Researcher: The target is an archease domain-containing protein from Cystobacterineae, possibly one domain of it: MESGTHQFEPHVSEVQLRISGTGLPELFEEAGYALAELMLGEAPLPQPSPASAVEHVALVAADTEALLVDWLNELIARSDLAKRVYTDLVVDELQERSLRAHIRGVSPPVLKTAVKAATFHGLELHEHDDGFTATVVLDV

The starting design is a 78-residue minibinder: MSREERLRWARSLLDTLEDALDYYIARLRRKGIEPSSSSSSSFFSPGFLRLVARAVEEAGNEELRERFRRILERIERL

A model of the two together, with the target as the first chain:
Amino acid sequence: MESGTHQFEPHVSEVQLRISGTGLPELFEEAGYALAELMLGEAPLPQPSPASAVEHVALVAADTEALLVDWLNELIARSDLAKRVYTDLVVDELQERSLRAHIRGVSPPVLKTAVKAATFHGLELHEHDDGFTATVVLDV
Amino acid sequence: MSREERLRWARSLLDTLEDALDYYIARLRRKGIEPSSSSSSSFFSPGFLRLVARAVEEAGNEELRERFRRILERIERL
Repeated sequence: MESGTHQFEPHVSEVQLRISGTGLPELFEEAGYALAELMLGEAPLPQPSPASAVEHVALVAADTEALLVDWLNELIARSDLAKRVYTDLVVDELQERSLRAHIRGVSPPVLKTAVKAATFHGLELHEHDDGFTATVVLDV
Repeated sequence: MSREERLRWARSLLDTLEDALDYYIARLRRKGIEPSSSSSSSFFSPGFLRLVARAVEEAGNEELRERFRRILERIERL
């Protein structure tokens, strides 16, 4: 008789997001666009109507790395609560520990990917001579 | 969404929130920021907390409500 068995079980999927920007506001905006692209499963992103409702975001965090995670988690949560994907993102003010932005979205009939959260796991943010890069792990 | 799916969803969000809180506290300690200061203000996305709250309410399960309350108490102590 065979002496062993095994089983594969479902597990939580992760997506590593690597972003760059010429400045921190641009990096935050690009991270949000990457999230929208993942949710919708395609690019270019659909443009919201100019008459679409404007939503405002104000965040405070311990440092800029935490602020990036909170920014993504705010977008993730609002997307689920409002059944909207935010595809027009403008960072109005960004400091080391605070962000103000305004955002607009679209209401797609279906999402390609349900993103659960942005995590602190493996979180990196680096300044270079020509801009910034970051790595964020998304739980999908 | 069925009742069973709502329970699994709420549980999953609470797991995620608790893991994020644990990582957040550890990150603050590595940077020398004390997590117990109430003056440190909110450290989590307000939207994400609202998402968890809705999921817990829609699940209608007392154990999950209590778990969420305890997590919120931990956040308030940051």

Where does it sit?

Modeller: Two binder helices and a loop cover the target's helical stretch from Glu65 to Leu81, plus strands and loops around Ala62 and Phe120. All structures and binding outcomes here are computational estimates, not measurements. Each trial is compared with the best design so far, the reference.

Researcher: Does Ser45 to Thr with Pro46 to Tyr make a stronger or weaker binder?

Modeller: Far weaker, by prediction. In the binder's loop, Ser45 lies against target Asp70, Asn73 and Glu74 and hydrogen-bonds to Glu74, while Pro46 grazes target Leu59 and Glu74. The variant cannot be placed reliably, so its contacts are unknown.

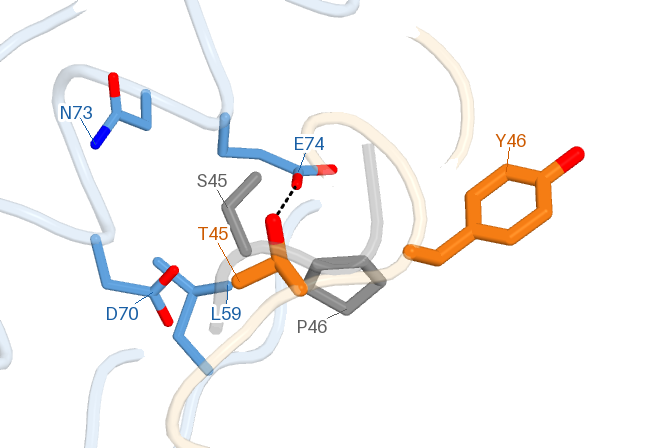
Ser45 to Thr and Pro46 to Tyr near target Leu59 and Glu74, with old side chains gray, new ones orange and target residues blue. These views use one predicted model apiece and draw its polar contacts as dashes; only those that persist from model to model count as bonds in the text.

Researcher: How does Leu51 to Ser compare with the reference?

Modeller: Its predicted affinity falls short. Leu51, on the binder's second helix, rests against target Ala77, Asp80 and Leu81. Small, polar serine hardly reaches them, probably giving up useful nonpolar contact.

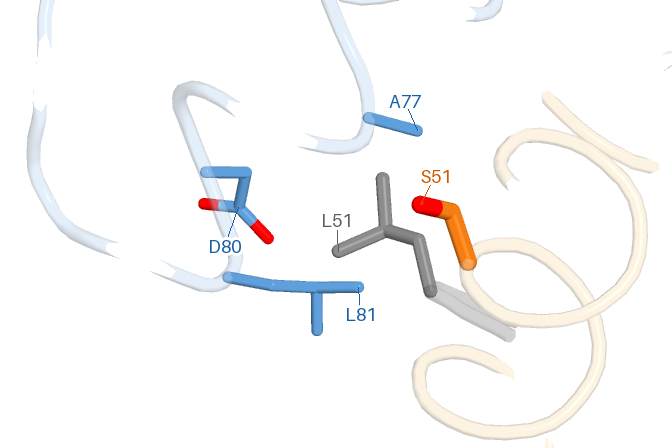
Leu51 to Ser beside target Ala77, Asp80 and Leu81.

Researcher: How is binding affected by Pro46 to Leu with Arg54 to Lys?

Modeller: Very negatively, in the model. Lysine keeps the salt bridge to target Asp80 but leaves Leu81. Leu46 no longer brushes target Leu59, and neighbouring binder Ser45 loses several contacts, suggesting a disturbance where the loop meets the second helix.

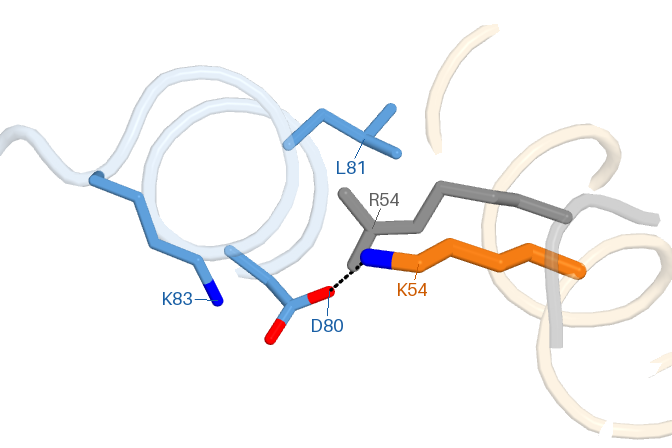
Arg54 to Lys beside target Asp80, Leu81 and Lys83.

Researcher: Is Tyr24 to Val with Phe44 to Ile stronger or weaker?

Modeller: Neither, with predicted binding about on par. Tyr24, on the first helix, contacts target Ala62, Ala66 and Phe120 and hydrogen-bonds to Ala62's backbone. Valine keeps only the packing against Ala62. Binder position 44 skims target Asp70 either way. The contacts don't explain why the losses cost so little.

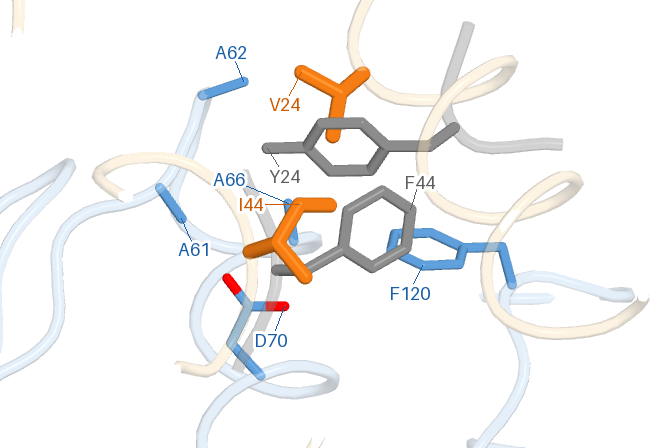
Tyr24 to Val and Phe44 to Ile near target Ala62, Asp70 and Phe120.

Researcher: How does Tyr24 to Phe with Phe43 to Ser compare?

Modeller: It falls short of the reference in computed affinity. Without the hydroxyl, Phe24 loses the hydrogen bond to target Ala62, and contact with Ala66 goes too. In the binder's loop, Ser43 only grazes Ala62, which Phe43 covers. Either change could be responsible.

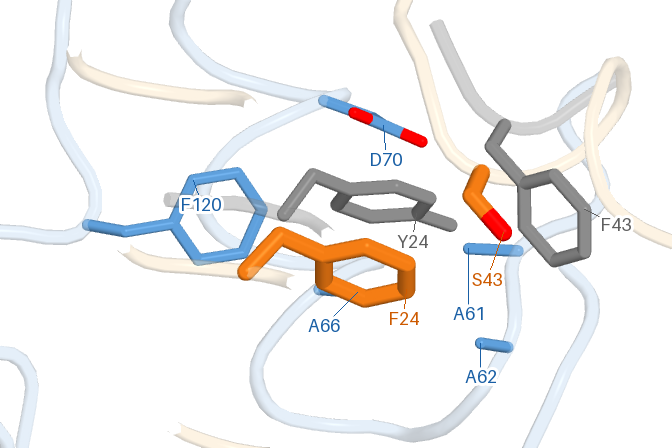
Tyr24 to Phe and Phe43 to Ser near target Ala62, Ala66 and Phe120.

Researcher: What does Leu28 to Lys do to binding?

Modeller: Little, as predicted. This first-helix leucine just reaches target Ala62, and lysine finds no lasting partner, as fits a peripheral position. Elsewhere, binder Ile33 and Phe43 gain contacts while Ser45 loses some.

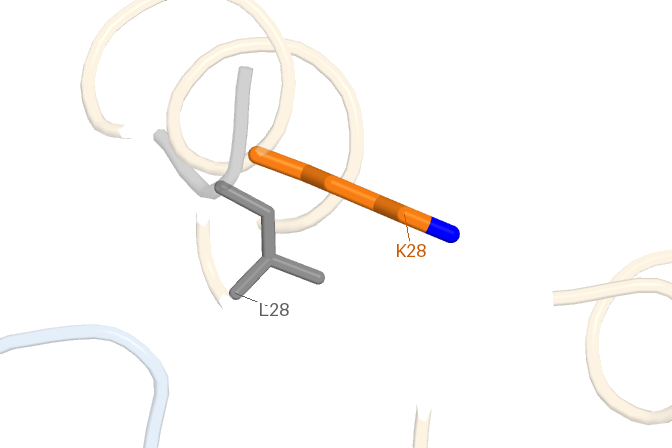
Leu28 to Lys, with the old binder overlaid on the new pose and no target residue close enough to draw.

Researcher: Is Arg50 to Ile with Leu51 to Phe stronger or weaker?

Modeller: Weaker, by prediction. Isoleucine removes a positive charge near target Arg78, but Phe51 loses its fit against target Leu81 while keeping Ala77 and Asp80. Binder Ser45 also loses contacts. These losses may outweigh any relief from repulsion.

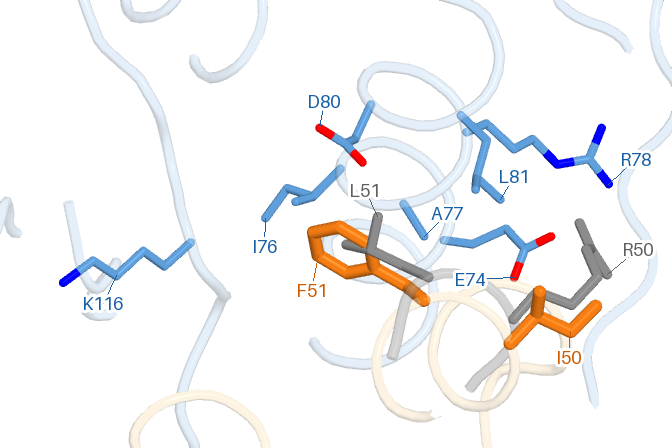
Arg50 to Ile and Leu51 to Phe near target Ala77, Arg78, Asp80 and Leu81.

Researcher: How does Ala20 to Asn compare?

Modeller: It outperforms the reference in predicted affinity. Alanine, on the first helix, scarcely reaches target Phe120. Asparagine hydrogen-bonds to the backbone of target Ala118 and Phe120 and lies against Thr119 and Phe120, while binder Tyr23 gains target His121. The amide seems well suited to this accessible backbone. Asn20 is carried forward.

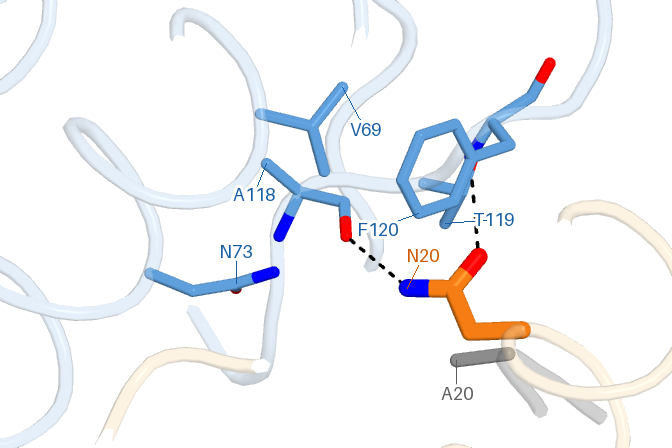
Ala20 to Asn beside target Ala118, Thr119 and Phe120.

Researcher: How is binding affected by Gly47 to Ala with Arg54 to Lys?

Modeller: Positively, in the model. Ala47 keeps glycine's backbone hydrogen bond to target Glu74 and adds packing there, and alanine generally steadies helices too. Lys54 gives up the salt bridge to target Asp80. Binder Arg27 trades target Asp63 for Leu123, and binder Phe44 gains target Asn73. Alanine is a plausible contributor, but the trial doesn't isolate it. Both changes join the reference.

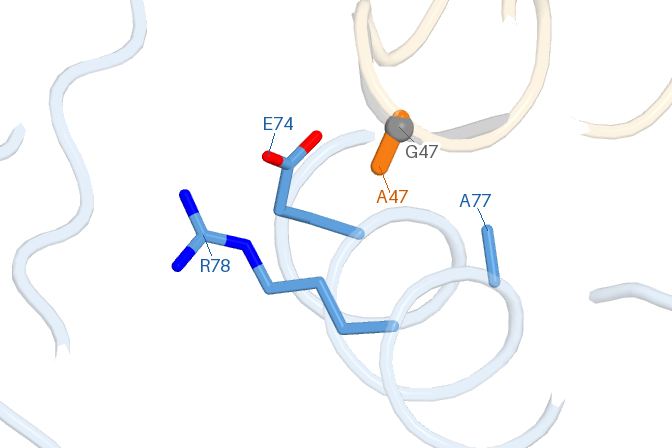
Gly47 to Ala beside target Glu74, Ala77 and Arg78.

Researcher: Is Phe44 to Ile alone stronger or weaker?

Modeller: Predicted to be weaker. The ring now rests on target Asn73 and Phe120, whereas isoleucine only brushes Asp70. In the starting design Phe44 has little contact to lose, which may explain why the earlier pairing with Val24 is tolerated.

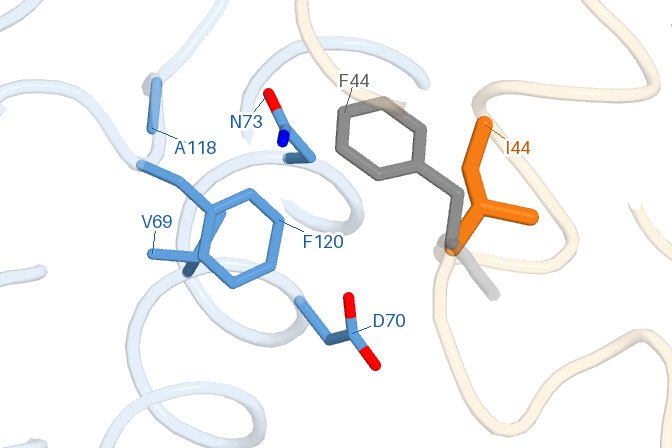
Phe44 to Ile near target Asp70, Asn73 and Phe120.

Researcher: How does Ser41 to Glu compare?

Modeller: It matches the reference closely in modelled affinity. This loop serine skims target Val60, Ala61 and Ala62, and glutamate makes no steady contact, so little seems at stake. Serine stays.

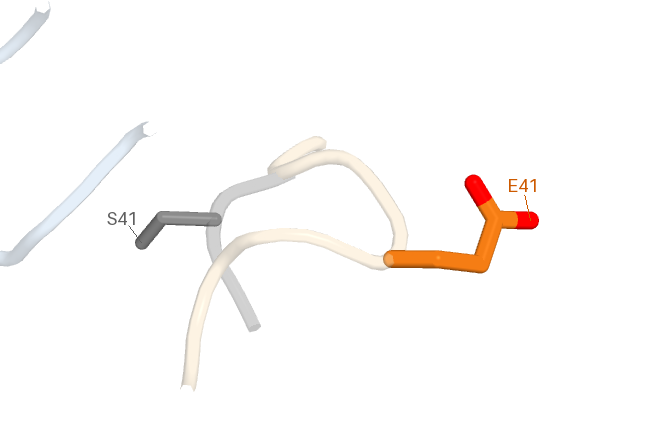
Ser41 to Glu, with the old binder overlaid on the new pose and no target residue close enough to draw.

Researcher: What do Ser45 to Lys and Arg50 to Met do to binding?

Modeller: They are predicted to weaken it greatly. Lysine reaches target Leu59 and the Val60 backbone but abandons serine's hydrogen bonds to Glu74. Met50 removes the charge near target Arg78 without finding a partner. Even beside acidic residues, a short hydroxyl side chain may fit better than a long positive one.

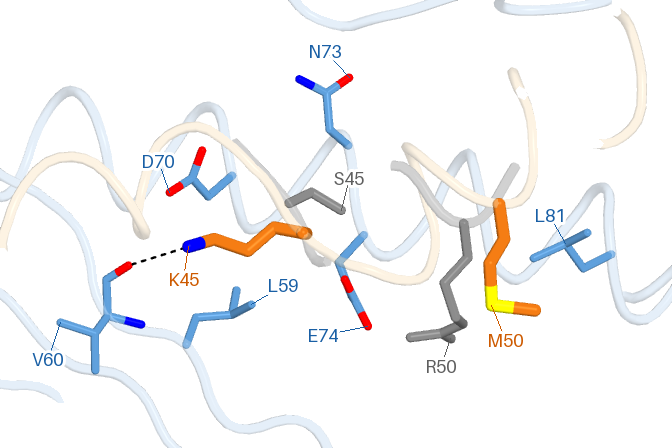
Ser45 to Lys and Arg50 to Met near target Leu59, Val60, Asp70 and Glu74.

Researcher: Is Asn20 to Met with Phe44 to Ile stronger or weaker?

Modeller: Weaker, as computed. Methionine cannot reproduce the amide's hydrogen bonds to target Ala118 and Phe120. Ile44 again loses target Asn73 and Phe120, and since that change hurts alone, methionine's share is unclear.

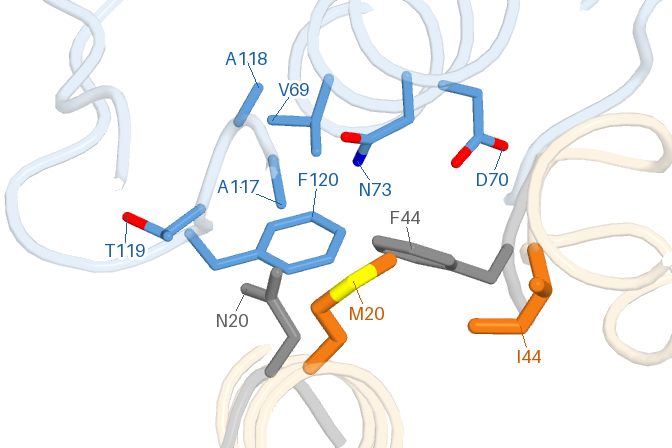
Asn20 to Met and Phe44 to Ile near target Asn73, Ala118 and Phe120.

Researcher: How does Asn20 to Met with Leu51 to Tyr compare?

Modeller: Its expected affinity is close to that of the reference, which stays. Met20 loses the backbone hydrogen bonds but lies against target Asn73 and Phe120. Tyr51 exchanges target Leu81 for Ile76 and hydrogen-bonds to the backbone of Lys116. The binder shifts, bringing its Trp9 against target Ala114 to Lys116, so gains may offset losses.

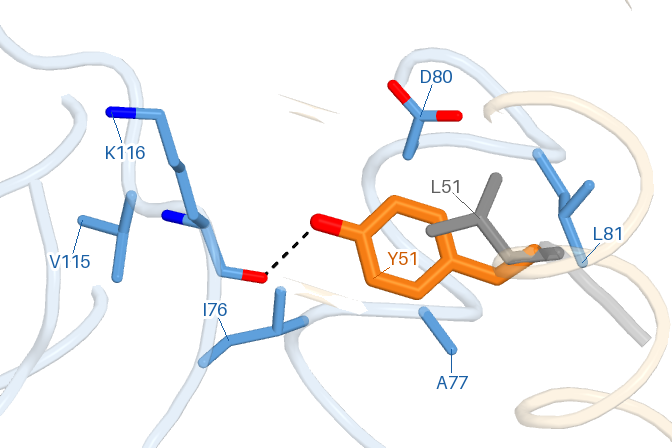
Leu51 to Tyr near target Ile76, Ala77, Asp80 and Lys116.

Researcher: How is binding affected by Pro46 to Thr?

Modeller: Very negatively, by prediction. Pro46 now sits against target Leu59, while threonine only grazes Glu74. Binder Phe44 and Ala47 lose packing too. Proline probably supplies both nonpolar contact and a rigid start to the second helix.

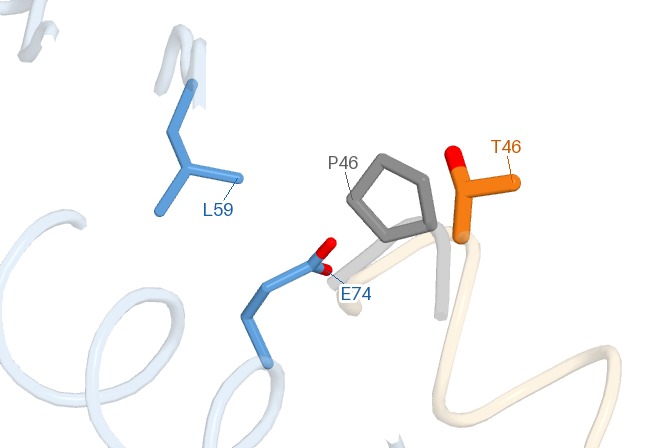
Pro46 to Thr beside target Leu59 and Glu74.

Researcher: Is Tyr23 to Leu with Ser45 to Lys stronger or weaker?

Modeller: Far weaker, in the model. On the first helix, Leu23 keeps tyrosine's contacts with target Phe120 and His121. Lys45 loses the hydrogen bonds to target Glu74 and merely brushes Asp70. That makes lysine the likelier cause, though it isn't tried alone.

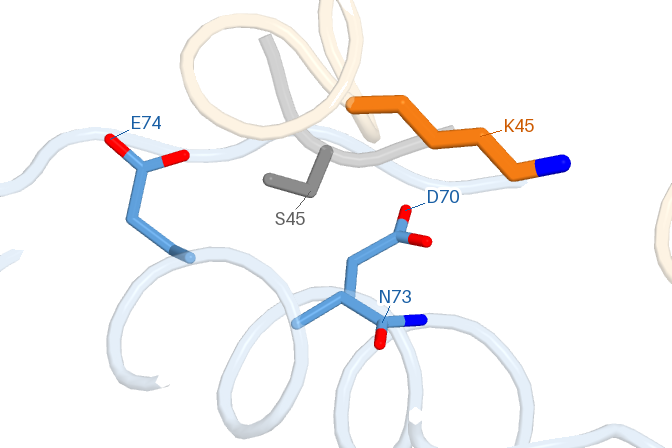
Ser45 to Lys beside target Asp70, Asn73 and Glu74.

Researcher: Which design is best overall?

Modeller: The one carrying Ala20 to Asn, Gly47 to Ala and Arg54 to Lys. It has a confidently modelled interface and is predicted to bind far better than the start: MSREERLRWARSLLDTLEDNLDYYIARLRRKGIEPSSSSSSSFFSPAFLRLVAKAVEEAGNEELRERFRRILERIERL

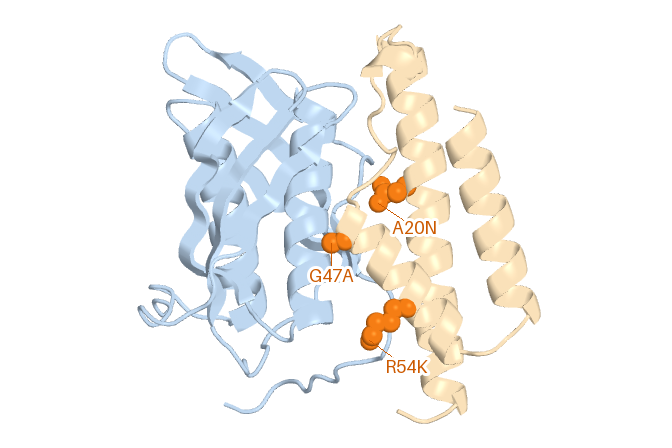
The final complex, with the target pale blue, the binder pale orange and side chains that differ from the start as orange spheres.

Researcher: What does this target want from a binder?

Modeller: The predictions favor a close fit where the binder's loop enters its second helix: aromatic Phe44 against target Asn73 and Phe120, small Ser45 hydrogen-bonding to target Glu74, and rigid Pro46 on target Leu59. Binder Ala47 also fits against Glu74, though its benefit is seen only together with Lys54.

On the first helix, they favor an amide at position 20 to meet the target backbone at Ala118 and Phe120. Binder position 51 suits a sizeable, largely nonpolar side chain against target Ala77 and Leu81, such as leucine. Tyrosine is tolerated there alongside Met20 in a shifted pose, and binder positions 28 and 41 each accept a charged substitution.

They disfavor shrinking Leu51 to serine or swapping an engaged Phe44 for isoleucine. Above all, they argue against replacing Ser45 or Pro46, since every trial that changes either is predicted to bind far worse.